The target is large ribosomal subunit protein uL13 from Thermoprotei.

Target sequence: MSQADVVIIDATNQILGRMCSKVVNLLKEGKKVYIVNAEKAVISGPKARVVEGYKLLFTVGTLFNPYKQGIRRPRSPINIVKRTIRGMLPKTPKGLRMLKNVKVYIGVPKELEGKQTLRFEDADVKRLKGKYITVEELAKEMGWNAYVKPAK

Starting binder sequence: DLVIRELEDMREFLREAREFLIEMVDDVIRRLRRTRSPRDRMRIVRRFRRDINEMIEEIIFVIDDYFDNIEQILINEEQQ

Backbone model:
Amino acid sequence: MSQADVVIIDATNQILGRMCSKVVNLLKEGKKVYIVNAEKAVISGPKARVVEGYKLLFTVGTLFNPYKQGIRRPRSPINIVKRTIRGMLPKTPKGLRMLKNVKVYIGVPKELEGKQTLRFEDADVKRLKGKYITVEELAKEMGWNAYVKPAK
Amino acid sequence: DLVIRELEDMREFLREAREFLIEMVDDVIRRLRRTRSPRDRMRIVRRFRRDINEMIEEIIFVIDDYFDNIEQILINEEQQ
Repeated sequence: MSQADVVIIDATNQILGRMCSKVVNLLKEGKKVYIVNAEKAVISGPKARVVEGYKLLFTVGTLFNPYKQGIRRPRSPINIVKRTIRGMLPKTPKGLRMLKNVKVYIGVPKELEGKQTLRFEDADVKRLKGKYITVEELAKEMGWNAYVKPAK
Repeated sequence: DLVIRELEDMREFLREAREFLIEMVDDVIRRLRRTRSPRDRMRIVRRFRRDINEMIEEIIFVIDDYFDNIEQILINEEQQ
């Protein structure tokens, strides 16, 4: 049984899907993962298409009655990132335990300030050839009210 | 108060989830009233058991989403 190591990932300018795939690999290795600056991750595609696609993803579906509109769910940057990771994990007790080993933050909490962070070169936004939006912009377009107080 | 607003959203989600769960039961009842074959009724019940358990698991995940948001709000307030 491997001991859990802690990894802190800075999501700034990281392509969401590629970053989350790397996170899943770390979770499968038994690591505990902190993701900071989750709102600064990016998603490839024009804003309207990305927003429409994610609105469908954030509806709790009607497995038994497909004609009913699904139930809306919370859609902060934390929820968007965690949902992406969940979708890449097996739906088994083992997968649920892995999901509990990831913590996602908006910004950087004081407990993690100054600590070494990891970024994935092959998930960098420079790998994109077209339009993209941030996870923060997506969350706001889906109705999220930002938690950050106005600047002084 | 941002924490209270998040809990108020959770409360509304729970109301909608309750109504959805009740409708799932009502739909199964209606289907069973139209089905006489014991084999077909077993199939309907087993499918329903799976479907409602999956819905419960999703509801739990959404509740965790609300608490993740609440914890972030409290972190932000503590760092002021």

All structures and changes in binding described here are computational predictions, not measurements.

The first variant changes the binder's E to L at position 16, M to L at position 55 and N to S at position 69. E16 lies against target I71 and M55 against target V60, while N69 hydrogen-bonds to target S76, N79 and Y147. Predicted affinity falls sharply, and the starting design remains the running best. No reliable bound arrangement emerges. Serine may be too short for the hydrogen bonds of N69, but any of the mutations could be responsible.

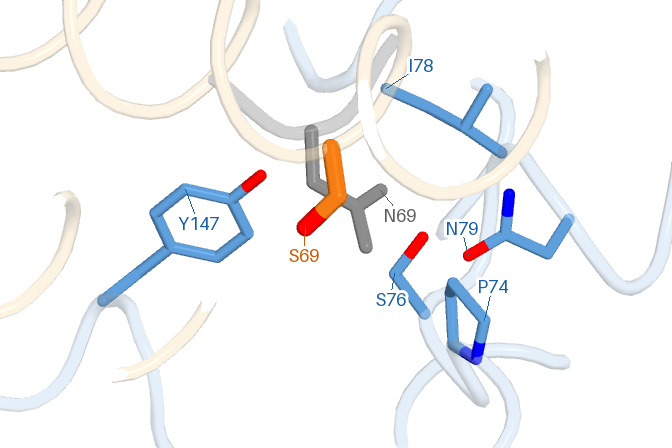
N to S at binder position 69 near target S76, N79 and Y147, with the old side chain gray, the new one orange and target residues blue. The close-ups each come from a single predicted structure, whose polar contacts are dashed; a bond that most other predictions lack is treated as absent in the text.

The second variant makes E to D at position 23, which grazes target K68, and V to D at position 62, which rests on target R73 and P74. Predicted binding is essentially unchanged, and neither mutation is kept. D23 forms a salt bridge with K68, and D62 forms them with R73 and R83. The cost of taking these charges out of water may cancel what the pairing gains.

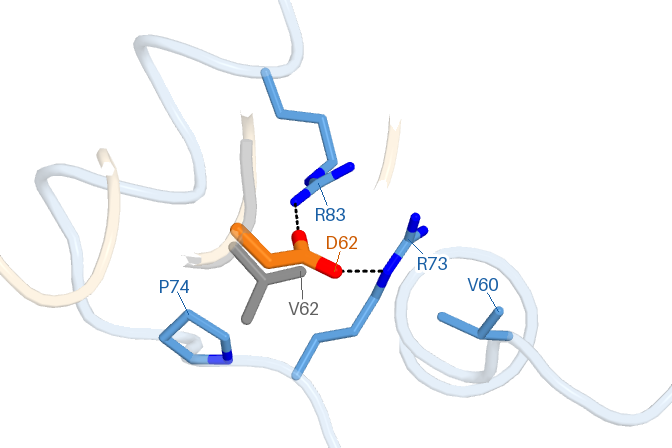
V to D at binder position 62, with target R73, P74 and R83.

Three mutations in the binder's first helix follow: L to P at position 2, F to M at position 20 and E to K at position 23. L2 contacts target Y147, F20 contacts target I71, and E23 skims target K68. This variant outperforms the starting design in silico and becomes the running best. The binder shifts: P2 still meets Y147, M20 and K23 reach target Y67, and binder E12, F13 and E16 engage target R72. The reseated helix may explain the gain, though no single mutation can be credited.

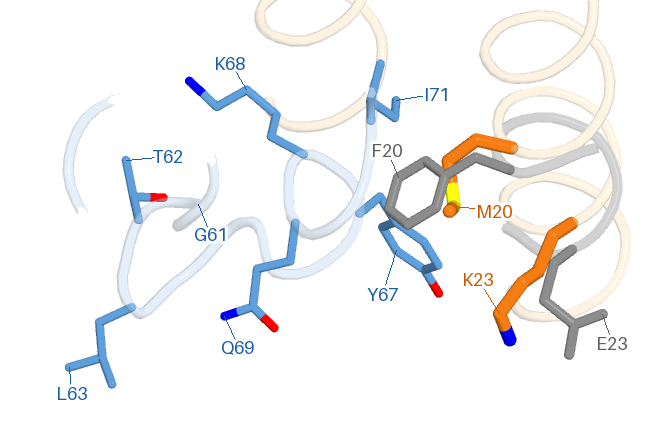
F to M at binder position 20 and E to K at position 23, with target Y67, K68 and I71.

Next comes N to D at position 69, in the second helix, where the amide hydrogen-bonds to target S76, N79 and Y147. The mutation is predicted to be harmful and is dropped. D69 keeps these partners, but binder E12, F13 and E16 no longer nestle against target R72. The local contacts do not explain the result, although a charge may be poorly suited to these neutral polar neighbours.

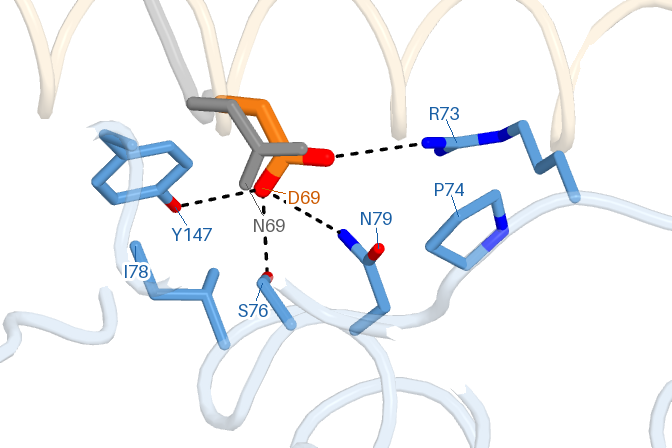
N to D at binder position 69, with target S76, N79 and Y147.

D to G at position 65 removes a side chain that lies against target P74 and N79 and pairs with target R83. Predicted affinity rises, making this the running best. G65 retains only the backbone hydrogen bond to N79, and binder D51 loses its bond to target N65. Glycine usually destabilizes helices, so the gain may reflect relief of crowding or removal of a partly buried charge.

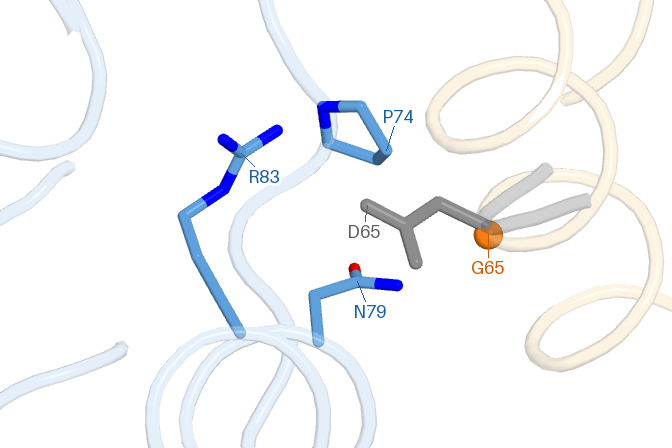
D to G at binder position 65, with target P74, N79 and R83.

The sixth variant combines M to L at position 55, which contacts target K68, with V to I at position 62, which contacts target P74. Predicted affinity holds about level, so the running best stands. I62 extends to target R73, while L55 only brushes its neighbours. The two effects may be small or may offset each other.

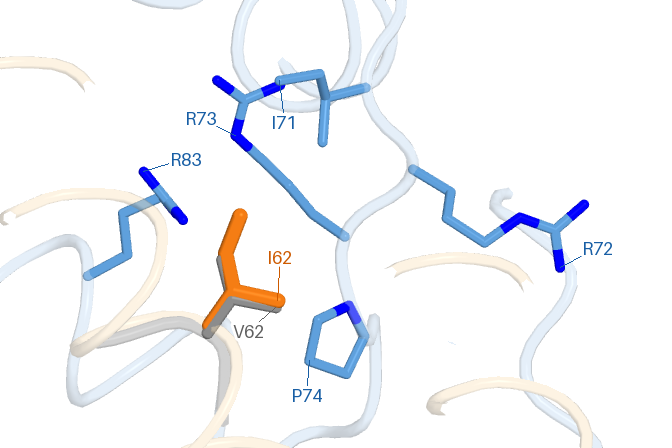
V to I at binder position 62, with target R73 and P74.

N to M at position 76 replaces a residue in marginal contact with target Y147. The mutation is predicted to be harmless but brings no gain, and it is not retained. M76 settles against target Y147 and V148, while binder N69 loses its hydrogen bond to Y147. Extra nonpolar contact at this edge seems to be worth little.

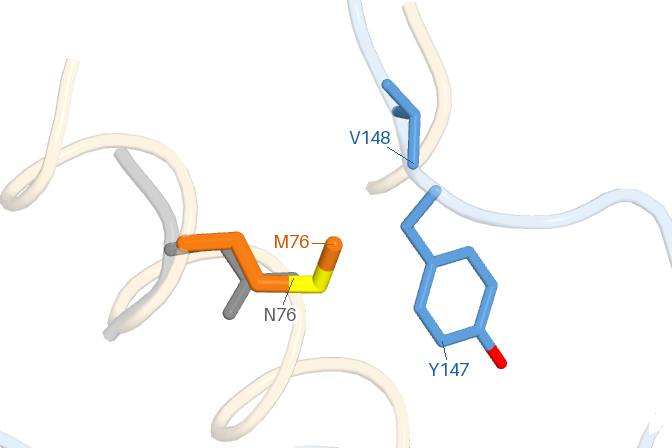
N to M at binder position 76, with target Y147 and V148.

The eighth variant makes E to S at position 16 and F to S at position 61. E16 touches target I71 and holds target R72 through a salt bridge and a hydrogen bond to its backbone. F61 lies among target K82, R83, R86 and L99. Predicted binding is weaker, and both mutations are discarded. S16 hardly reaches I71, and S61 offers only a hydrogen bond to R86. Serine probably leaves a gap where the ring covered leucine and the nonpolar stems of basic side chains, though the loss at position 16 could matter as much.

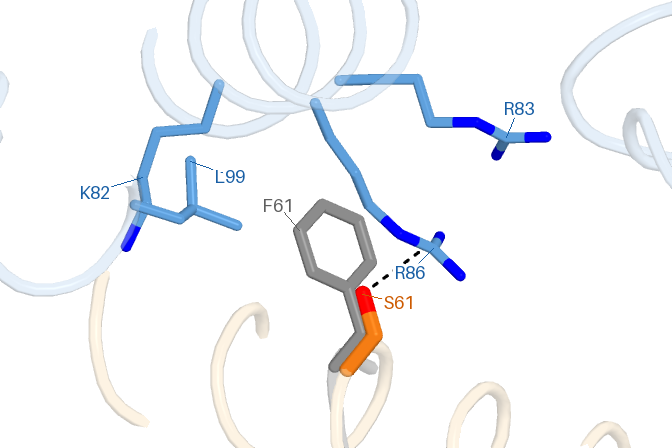
F to S at binder position 61, with target K82, R83, R86 and L99.

D to E at position 9 is then paired with N to E at position 76. D9 forms a salt bridge with target R72, and N76 sits at the fringe of target Y147. Predicted affinity shows no real change, and neither is adopted. E9 preserves the salt bridge and E76 remains peripheral, suggesting that either acid serves at position 9.

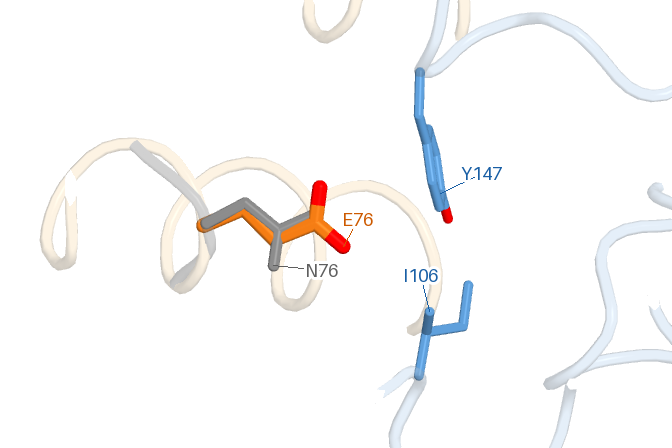
N to E at binder position 76, with target I106 and Y147.

The tenth variant makes F to S at position 13, which lies across target I71 and R72, and V to I at position 62, beside target P74. Predicted affinity is higher, and both mutations enter the running best. S13 hydrogen-bonds to the backbone of R72, I62 adds contact with target R73, and binder M55 reaches target Y67 as binder M20 leaves I71. Isoleucine at 62 brought no gain alongside leucine at 55, so the smaller residue at 13 may be the main contributor, perhaps by letting the target loop settle closer. Neither mutation is tested alone.

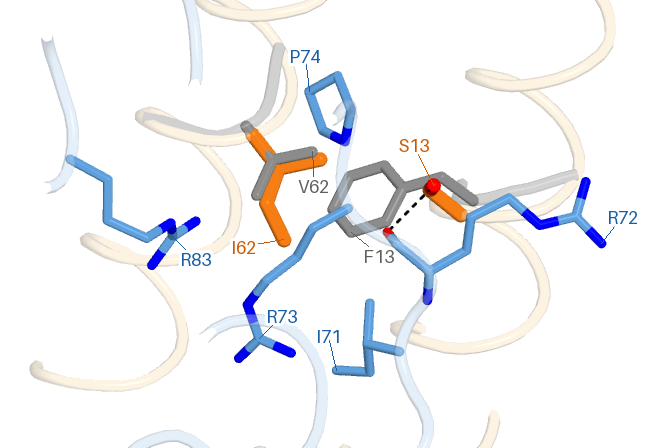
V to I at binder position 62 and F to S at position 13, with target I71, R72, R73 and P74.

S to F at position 13 is next, together with N to D at position 76. S13 bonds to the backbone of target R72, and N76 faintly contacts target K149. The variant underperforms in silico and is set aside. F13 again covers target I71 and R72, binder E16 and M55 lose touch with I71, and D76 has no lasting partner. This fits a ring that displaces other residues from the loop, although D76 may share the blame.

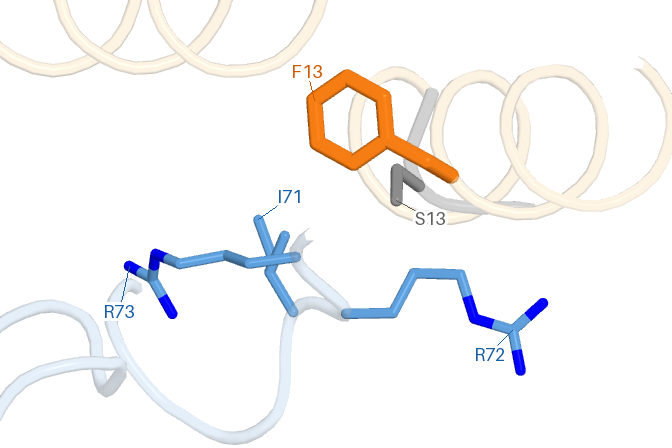
S to F at binder position 13, with target I71, R72 and R73.

The twelfth variant changes E to Q at position 12, which leans on target R72, and M to L at position 55, which contacts target Y67, K68 and I71. Together they are predicted to be harmless, without improving on the running best, which stays. Q12 disengages, L55 keeps Y67 and K68, and binder D51 picks up target N65. Neither original side chain appears essential.

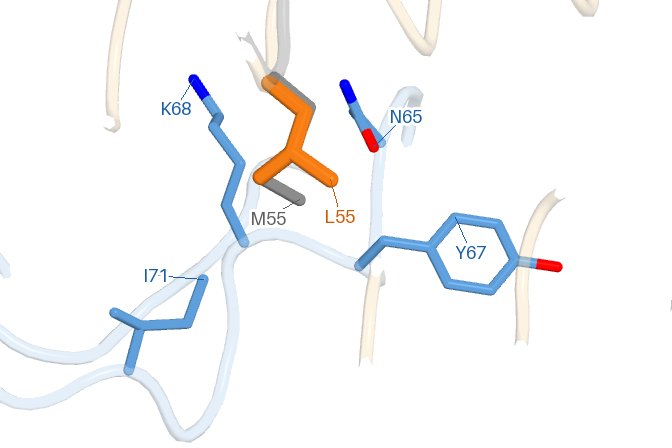
M to L at binder position 55, with target N65, Y67, K68 and I71.

F to Y at position 61 comes with Y to Q at position 66. F61 occupies the patch formed by target K82, R83, R86 and L99, and Y66 rests on target P74. Predicted affinity is lower, so the pair is dropped. Y61 hydrogen-bonds to the backbone of R83 but leaves K82, and binder E58 loses its salt bridge to R83. Q66 still meets P74. The added hydroxyl may disturb the arginine cluster, or glutamine may cover proline less well than a ring does.

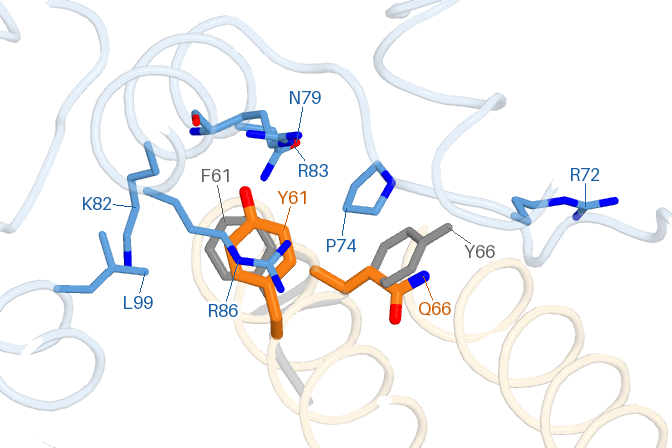
F to Y at binder position 61 and Y to Q at position 66, with target P74, K82, R83, R86 and L99.

The fourteenth variant makes Q to L at position 72 and N to D at position 76. Q72 lies against target I78 and I106 and hydrogen-bonds to the I106 backbone, while N76 grazes target K149. Predicted binding is much weaker, and the running best is unchanged. L72 keeps the nonpolar contacts and adds target V148, but cannot make the hydrogen bond. Binder I75 and Q79 also lose target Y105 and P109, respectively. The amide probably anchors this end of the helix, though D76, present in the earlier weakened variant too, cannot be cleared.

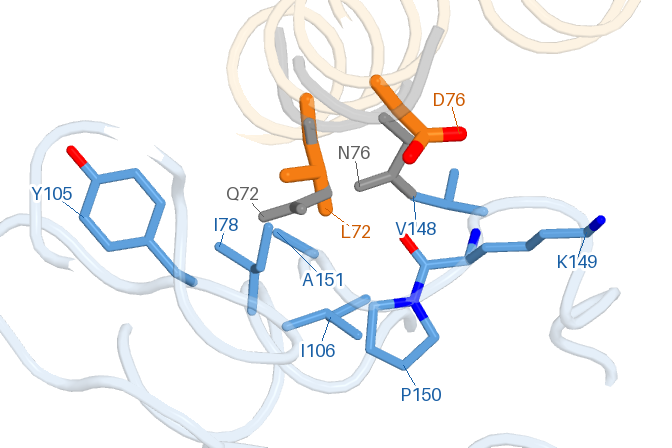
Q to L at binder position 72 and N to D at position 76, with target I78, I106, V148 and K149.

I to L at position 73 alters a residue that sits against target Y147. Predicted affinity stays about the same, and isoleucine is retained. L73 makes only glancing contact with the tyrosine, suggesting that a close fit here contributes little.

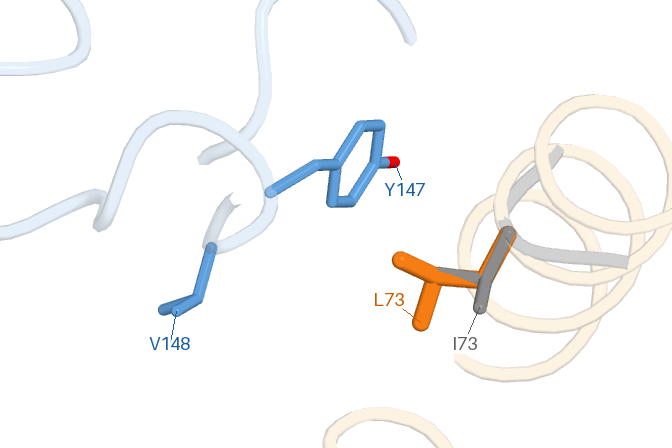
I to L at binder position 73, with target Y147 and V148.

E to V at position 6, which has no consistent target partner, is combined with S to A at position 13, which bonds to the backbone of target R72. Predicted binding is neither stronger nor weaker, and the mutations are not carried forward. V6 stays clear of the target, A13 rests against R72, and binder E16 gains a salt bridge to that arginine. Small size at position 13 thus seems to matter more than the hydroxyl.

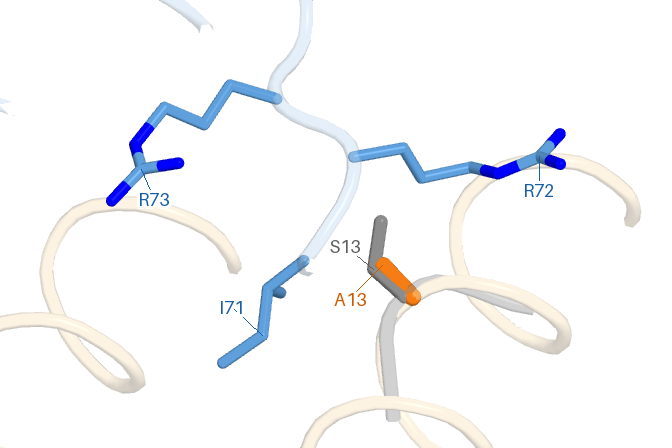
S to A at binder position 13, with target I71, R72 and R73.

The overall best is the tenth variant, which carries P2, S13, M20, K23, I62 and G65. Its interface is modelled with confidence, and its predicted affinity is far higher than that of the starting design.

Final binder sequence: DPVIRELEDMRESLREAREMLIKMVDDVIRRLRRTRSPRDRMRIVRRFRRDINEMIEEIIFIIDGYFDNIEQILINEEQQ

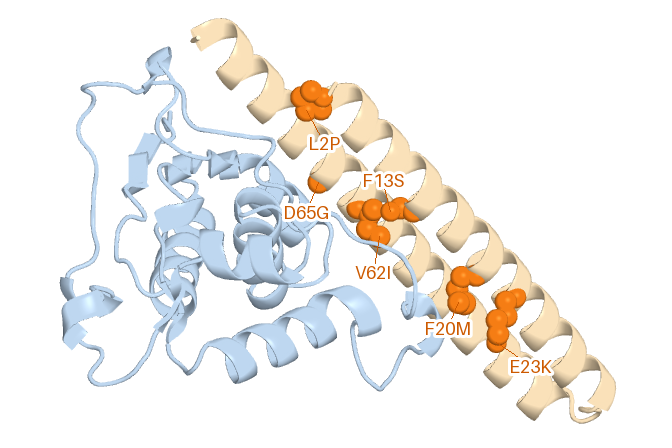
The final complex, with the target pale blue, the binder pale orange and side chains that differ from the start as orange spheres.

The predictions favor a binder whose second helix carries most of the interface. They favor glycine over aspartate at binder position 65, facing target N79, and neutral amides at 69 and 72: asparagine for target S76, N79 and Y147, and glutamine for the backbone of target I106. Phenylalanine at 61 suits the patch around target R86 and L99, and tyrosine at 66 covers target P74. Binder E58 and D68 pair with the target's arginine cluster and K82, respectively, though neither is varied.

On the first helix, the predictions favor serine or alanine at position 13, with an acid at 9 and glutamate at 16 engaging target R72, and methionine at 20 against target Y67. Positions 6, 12, 55, 62 and 73 appear tolerant, as does 76 for methionine or glutamate. Aspartate at 69 is best avoided. So, on evidence from combined mutations, are a large ring at 13, serine at 16, serine or tyrosine at 61, glutamine at 66, leucine at 72 and aspartate at 76. Although this target surface is rich in basic residues, adding salt bridges does not by itself raise predicted affinity.